Biochemist: The target is a DUF2190 family protein from Phascolarctobacterium faecium: MLFRRQGENLDYVCTEDVVRGDIIVINDVIGIAATSASTGDLIAVYMEGVFALPKGEEELKQGKKVYYDKTTKKITATAPAAAAALSEAEEPAVLAEDDKVLAGIVWEDAASSAGKVFVKIN

The starting antibody Fv, with each chain numbered sequentially, is: VH: EVQLLESGGGLVQPGGSLRLSCAASGFTFSDYNMSWVRQAPGKGLEWVSSIYTPGNYTMYADSVKGRFTISRDNSKNTLYLQMNSLRAEDTAVYYCARYSQDGYEPIGGMDVWGQGTTVTVSS VL: QAVLTQPASLSASPGASASLTCTLRSGINVGLKPIYWYQQKPGSPPQYLLRYSDEEYKQQGSGVPSRFSGSKDASANAGILLISGLQSEDEADYYCMIQQKRALVFGGGTKLTVL

Predicted starting complex, target first:
């Protein structure tokens, strides 16, 4: 069977307690918790859509590619360090751990003072 | 109209087996997650098992793990419960239930129930 | 301790309100659990009433009157089903349900009597 699902959401077993609207990192992508749940619970995670996600003090313009920073837990326009480091010969032992995951595109302008930004994920 | 109709219940000895069926109509069966819930005489509801579309993702109550197998045949719009190694405490009315198609919850409300089929396990 | 505890019975007068509680076991945080409610009348299968997670994430079952509503009492670690404007047809057994890890768990049920 070729067709499996529409792909708008993913069934996900929580690895920690989550609150509805939390950003969930699943390997190389993010999703948004559709409901609050405890560790071990099966929930839906949004894989598509526009969501108000936390940001720092960056000004973010409509259409800008943005990333989720796993350390600060905020959206940033700062790209993963690995993309910048590949301008020269790559050495496996010196590659820094990257704490950023692609989130998507800024949906509408967010001023530096705004605590949230609308992001069209994935 | 949306309907679920269970069948396959009956009298069986301890250690025996039964296969329950639930015929679905009035909705696109393959789009919905499904469940079995049982109720012993004079007792409350007990969740037994669930199966999640489109894959083979299944969940079982600890009391039935290893003995019961939930499955579905989407081409026949039918949900099944294979019950092996039956015990007296499995005596109950078994309900087939459909989860609501709420994109926010794989474990949504069970919004459609059948009338149930009775399983009696006794010597 | 049971995962969910419901009082075995509750009585209330027609036109009054009934508040049915569903208390979660210590160690399970009601704030992290959608609470599902079902009504069952004698001789009939259960019927879905509603799910309550919070005021922004709740769902009324199809055809369920608005006089049925859900809430939570965090200090009691409990879900609450409120039935206002009680009618004689509200006399039934009421069950709460949650997901706990990869299992669904029903409460023991409350028999509501409308006097």
């Amino acid at each position: 069977m070729l067709f499996r699902r529409q792909g708008e959401n993913l069934d996900y077993v929580c690895t920690e307690d989550v609150v509805r609207g939390d950003i969930i990192v699943i390997n190389d992508v993010i999703g948004i918790a559709a409901t609050s749940a405890s560790t071990g619970d099966l929930i839906a995670v949004y894989m598509e859509g526009v969501f108000a996600l936390p940001k720092g003090e960056e000004e973010l313009k409509q259409g800008k590619k943005v990333y989720y920073d796993k350390t600060t837990k905020k959206i940033t326009a700062t790209a993963p360090a690995a993309a910048a480091a590949l301008s020269e010969a790559e050495e496996p032992a010196v590659l820094a751990e990257d704490d950023k995951v692609l989130a998507g595109i800024v949906w509408e302008d967010a001023a530096s003072s705004a605590g949230k930004v609308f992001v069209k994920i994935n | 109209e949306v309907q679920l109709l269970e069948s396959g219940g009956g009298l069986v000895q301890p250690g025996g087996s039964l296969r329950l069926s639930c015929a679905a109509s009035g909705f696109t069966f393959s789009d919905y997650n499904m469940s079995w819930v049982r109720q012993a005489p004079g007792k409350g509801l007990e969740w037994v098992s669930s199966i999640y579309t489109p894959g083979n993702y299944t969940m079982y109550a600890d009391s039935v793990k290893g003995r019961f197998t939930i499955s579905r045949d989407n081409s026949k719009n039918t949900l099944y419960l294979q019950m092996n190694s039956l015990r007296a405490e499995d005596t109950a009315v078994y309900y087939c239930a459909r989860y609501s198609q709420d994109g926010y919850e794989p474990i949504g409300g069970m919004d459609v129930w059948g009338q149930g089929t009775t399983v009696t396990v006794s010597s | 301790q049971a995962v969910l505890t419901q009082p075995a019975s509750l009585s209330a007068s027609p036109g009054a309100s009934a508040s049915l509680t569903c208390t979660l076991r210590s160690g399970i945080n009601v704030g992290l659990k959608p609470i599902y409610w079902y009504q069952q009348k004698p001789g009939s299968p259960p019927q879905y009433l509603l799910r309550y997670s919070d005021e922004e994430y709740k769902q009324q079952g199809s055809g369920v009157p608005s006089r049925f509503s859900g809430s939570k009492d965090a200090s009691a670690n409990a879900g609450i089903l409120l039935i206002s404007g009680l009618q004689s047809e509200d006399e039934a057994d009421y069950y709460c349900m949650i997901q706990q890890k990869r299992a669904l768990v029903f409460g023991g049920g409350t028999k509501l009597t409308v006097l």

Structural biologist: All structures and binding outcomes here are predicted by a model, not measured.

Biochemist: What does Y to N at light position 57 do?

Structural biologist: Light Y57, in CDR-L2, rests against target R20 and T35. Predicted binding is much weaker with asparagine. The antibody cannot be placed reliably, perhaps because the small amide offers nothing to make up for the ring.

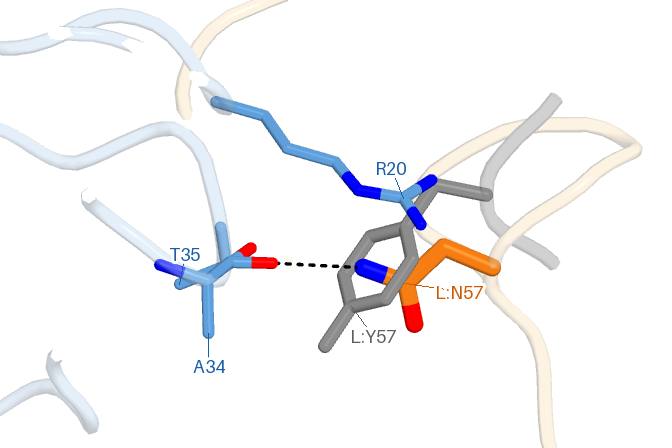
Y to N at light position 57, with the old side chain gray, the new one orange, and target R20, A34 and T35 blue. In every panel, a dashed line is a polar contact in that particular model; some don't hold up in repeat predictions, and the text doesn't count them.

Biochemist: And Q to H at light position 99?

Structural biologist: This CDR-L3 glutamine lies against target D41 and L42 and hydrogen bonds to the L42 backbone. Histidine is strongly disfavored by the calculation. No dependable binding mode emerges; the rigid ring may be unable to reproduce that bond.

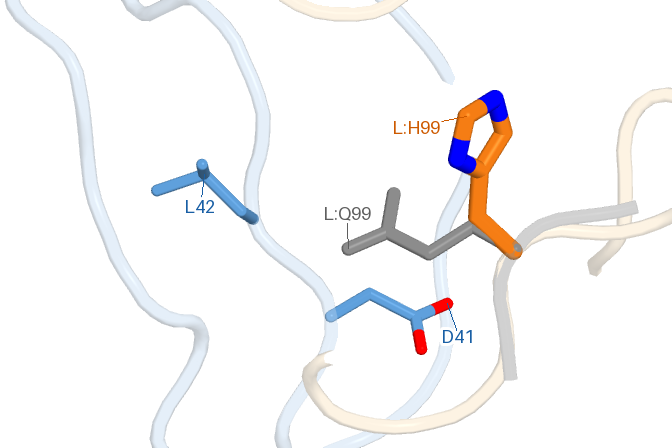
Q to H at light position 99, beside target D41 and L42.

Biochemist: What about K to Y at light position 33?

Structural biologist: Light K33, in CDR-L1, forms a salt bridge with target D41. The replacement is predicted to destabilize the complex greatly. Docking becomes uncertain, plausibly because tyrosine cannot supply the complementary charge.

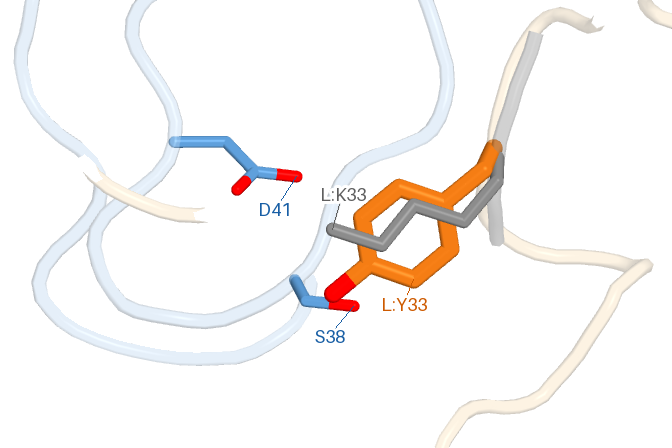
K to Y at light position 33, overlaid on the template's pose near target S38 and D41.

Biochemist: How does Y to D at light position 57 fare?

Structural biologist: The template still has tyrosine against target R20 and T35. Aspartate is computed to be favorable, and this variant becomes the template. Light D57 keeps contact with R20, forms a salt bridge to it and hydrogen bonds to T35, while light R102 gains contact with target L42. Since the similarly sized asparagine fares so poorly, charge is the likely advantage.

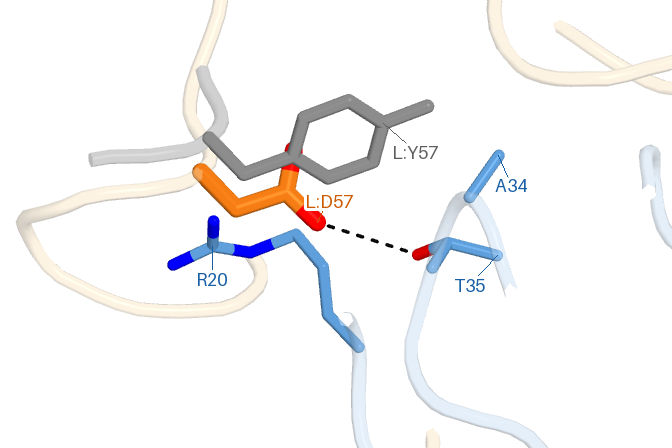
Y to D at light position 57, with target R20, A34 and T35.

Biochemist: What happens with K to G at light position 101?

Structural biologist: This CDR-L3 lysine hydrogen bonds to target D41 through its own backbone. Glycine is predicted to weaken binding. The bond survives, but neighboring light R102 loses contact with target V13, suggesting a looser loop.

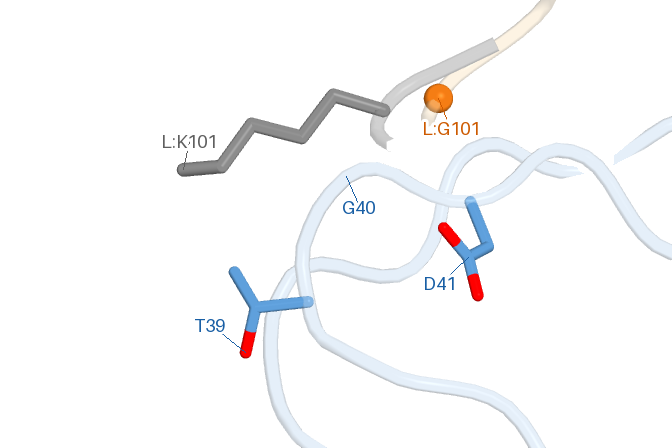
K to G at light position 101, near target T39, G40 and D41.

Biochemist: And I to T at heavy position 107?

Structural biologist: Heavy I107, in CDR-H3, only grazes target L42. Threonine is computed to be highly unfavorable. The complex has no reliable arrangement, which so faint a contact hardly explains; isoleucine might support the loop's shape.

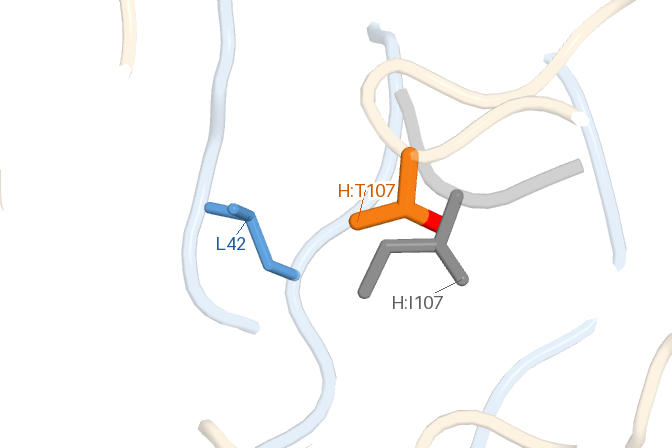
I to T at heavy position 107, beside target L42.

Biochemist: Suppose E to S at heavy position 105 comes with D to Y at light position 57?

Structural biologist: Heavy E105, in CDR-H3, brushes target T35 and A44, while light D57 bonds with target R20 and T35. Predicted binding is far weaker for the pair. The model finds no convincing placement. Losing the salt bridge probably contributes, but the serine's share is unknown.

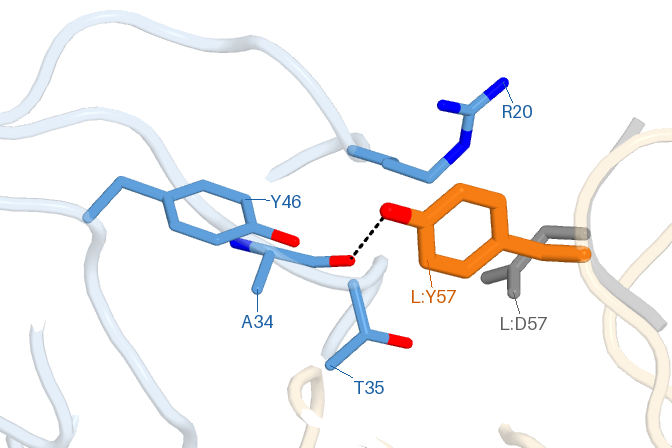
D to Y at light position 57, with target R20, A34, T35 and Y46.

Biochemist: What does E to R at heavy position 105 do alone?

Structural biologist: The glutamate has just those glancing contacts with target T35 and A44. Arginine is heavily disfavored by the calculation. The binding geometry is unresolved, so I can only suggest that a longer, positive side chain fits poorly here.

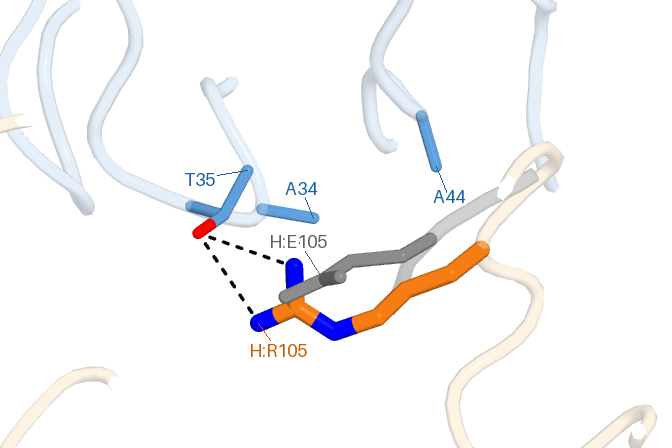
E to R at heavy position 105, near target A34, T35 and A44.

Biochemist: How about P to Q at heavy position 54 with G to Y at heavy position 103?

Structural biologist: In the template, heavy P54 of CDR-H2 meets target R4, and heavy G103 of CDR-H3 skims target Y46. Together the replacements are predicted to strengthen binding, and both enter the template. Heavy Q54 has no consistent target contact, and heavy Y103 just reaches target N9, A34 and A44. Meanwhile heavy Y52 settles against target D11 and hydrogen bonds to it. The benefit may be indirect, and neither replacement can be credited alone.

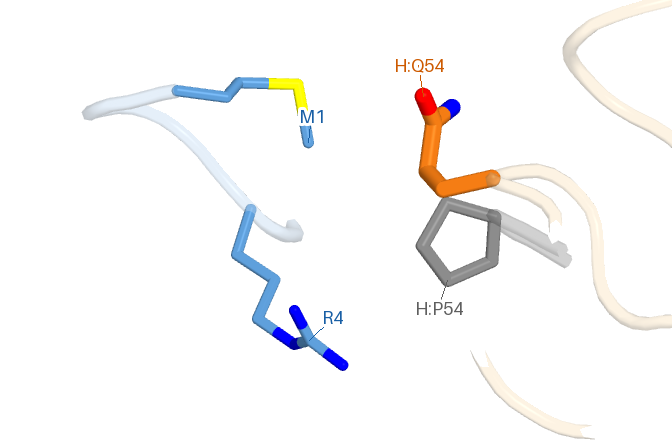
P to Q at heavy position 54, with target M1 and R4.

Biochemist: And N to H at heavy position 56?

Structural biologist: This CDR-H2 asparagine makes marginal contact with target R4. Predicted binding is essentially unchanged, so the template keeps asparagine. Histidine touches R4 just as faintly, and heavy I107 loses a contact with target L42. Heavy position 56 seems peripheral.

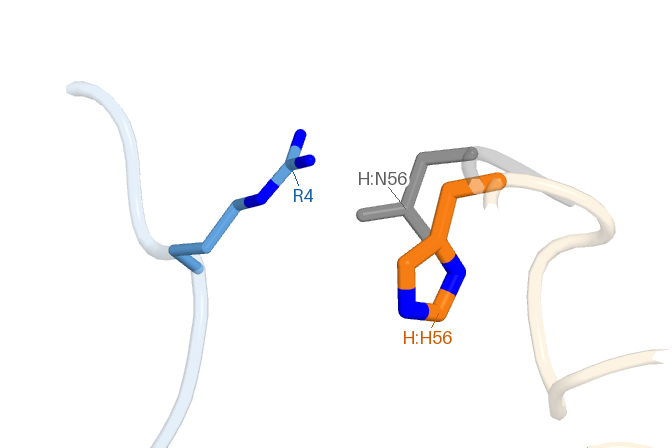
N to H at heavy position 56, beside target R4.

Biochemist: What comes of P to H at light position 34 plus R to F at light position 102?

Structural biologist: Light P34, in CDR-L1, grazes target T35 and S36, and light R102, in CDR-L3, lies across target V13 and L42. The combination is predicted to destabilize the complex severely. No trustworthy pose results. Either a reshaped CDR-L1 or a stiff ring replacing the flexible arginine could be responsible.

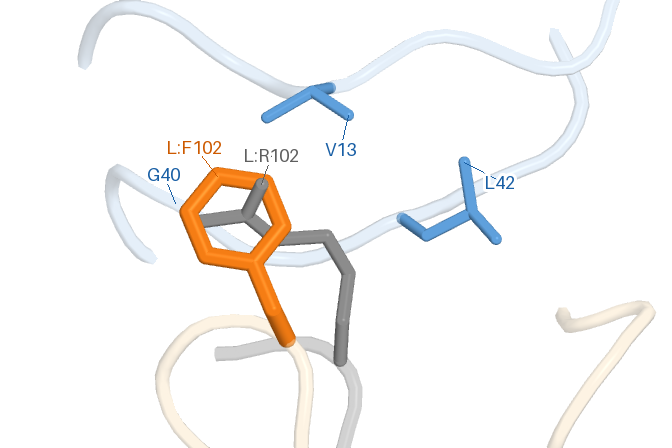
R to F at light position 102, near target V13, G40 and L42.

Biochemist: What about Y to L at heavy position 52?

Structural biologist: This CDR-H2 tyrosine contacts target D11 and L42, with a hydrogen bond to D11. Leucine is favored by the calculation and joins the template. It touches D11 without the bond. Heavy Q54 now meets target R4, and heavy M59 gains contact with target L42 as heavy I107 loses it. The smaller side chain may let the rest of CDR-H2 sit closer.

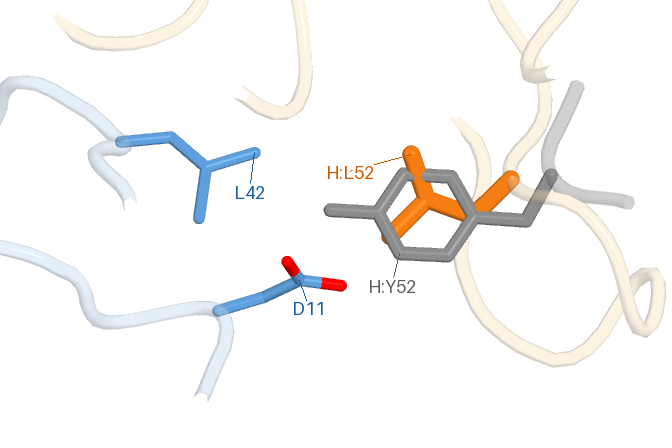
Y to L at heavy position 52, with target D11 and L42.

Biochemist: How does K to G at light position 101 fare in this template?

Structural biologist: The lysine's backbone still bonds to target D41. Glycine is again computed to be unfavorable. That bond persists, and heavy Y104 gains a backbone bond to target A44. However, heavy Y104 loses contact with target Y46, heavy P106 with target A44, and light R102 drops its bond to the target G40 backbone. Both glycine variants disturb light R102, so added flexibility is a plausible cause.

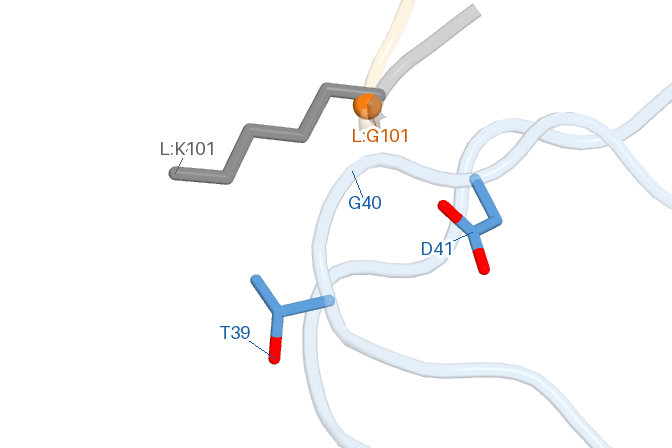
K to G at light position 101, beside target T39, G40 and D41.

Biochemist: And L to W at heavy position 52 with S to D at light position 53?

Structural biologist: Heavy L52 sits against target D11, and light S53, in CDR-L2, brushes target T35 and S36. This variant is predicted to weaken binding greatly. Tryptophan hydrogen bonds to target D11 and contacts target L42, while aspartate keeps the serine's faint contacts. Light D54 gains a salt bridge to target R20, and heavy Y104 a backbone bond to target A44. Against that, heavy Q54, heavy M59 and light R102 lose their links to target R4, L42 and G40, respectively. The bulky ring may displace CDR-H2, though the aspartate could also be at fault.

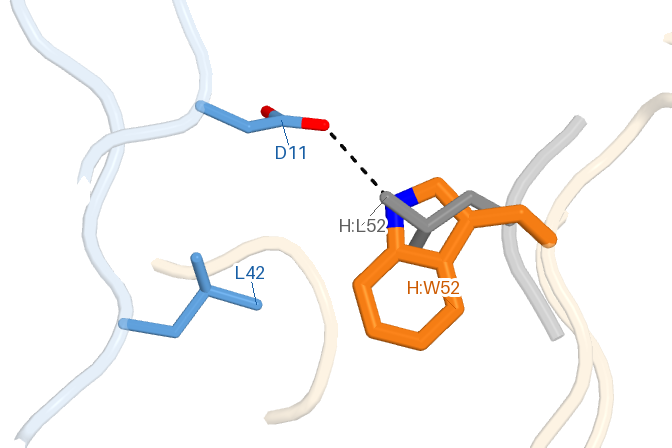
L to W at heavy position 52, near target D11 and L42.

Biochemist: What does P to G at heavy position 106 do?

Structural biologist: This CDR-H3 proline nestles among target strand residues D11, L42, I43 and A44. With glycine, predicted binding is much weaker. The antibody has no well-defined placement, probably because glycine removes both packing surface and loop rigidity.

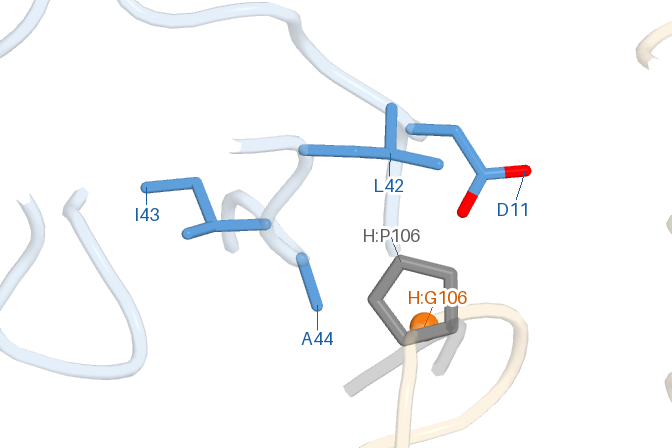
P to G at heavy position 106, with target D11, L42, I43 and A44.

Biochemist: Which variant ranks highest overall?

Structural biologist: The template carrying light D57 with heavy L52, Q54 and Y103: VH: EVQLLESGGGLVQPGGSLRLSCAASGFTFSDYNMSWVRQAPGKGLEWVSSILTQGNYTMYADSVKGRFTISRDNSKNTLYLQMNSLRAEDTAVYYCARYSQDYYEPIGGMDVWGQGTTVTVSS VL: QAVLTQPASLSASPGASASLTCTLRSGINVGLKPIYWYQQKPGSPPQYLLRYSDEEDKQQGSGVPSRFSGSKDASANAGILLISGLQSEDEADYYCMIQQKRALVFGGGTKLTVL

Its predicted binding is much stronger than the starting antibody's, with moderate confidence in the interface.

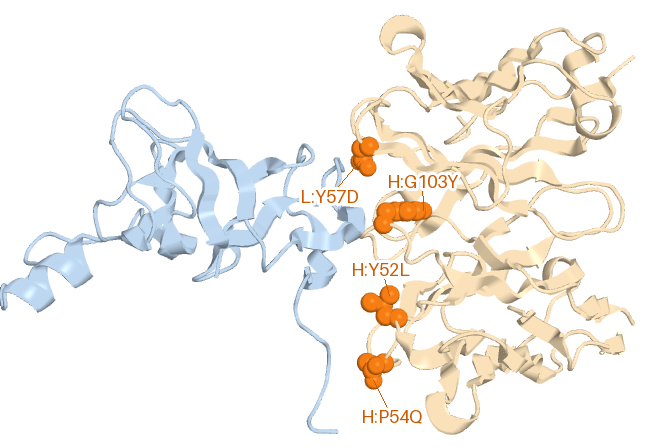
The whole final complex, with the target pale blue, the antibody pale orange and side chains that differ from the start as orange spheres.

Biochemist: So what does this target want from a binder?

Structural biologist: The predictions favor surrounding target L42, here with heavy Y57, M59 and P106 and light Q99 and R102. Proline's compact ring suits heavy 106, and glutamine at light 99 supplies a hydrogen bond to the target backbone. Around them, light L32 bonds backbone to backbone with target A37, and heavy Y104 engages target E8 and Y46.

They also favor complementary charges: lysine at light 33 facing target D41, and aspartate at light 57 beside target R20 and T35, although its salt bridge is not evident in the final model. At heavy 52, leucine is preferred to tyrosine despite the lost hydrogen bond. Heavy Q54 and Y103 are supported only as a pair.

The calculations argue against glycine at light 101 or heavy 106, asparagine at light 57, histidine at light 99 and tyrosine at light 33. They also disfavor arginine at heavy 105 and threonine at heavy 107, so a residue with little target contact is not necessarily free to change.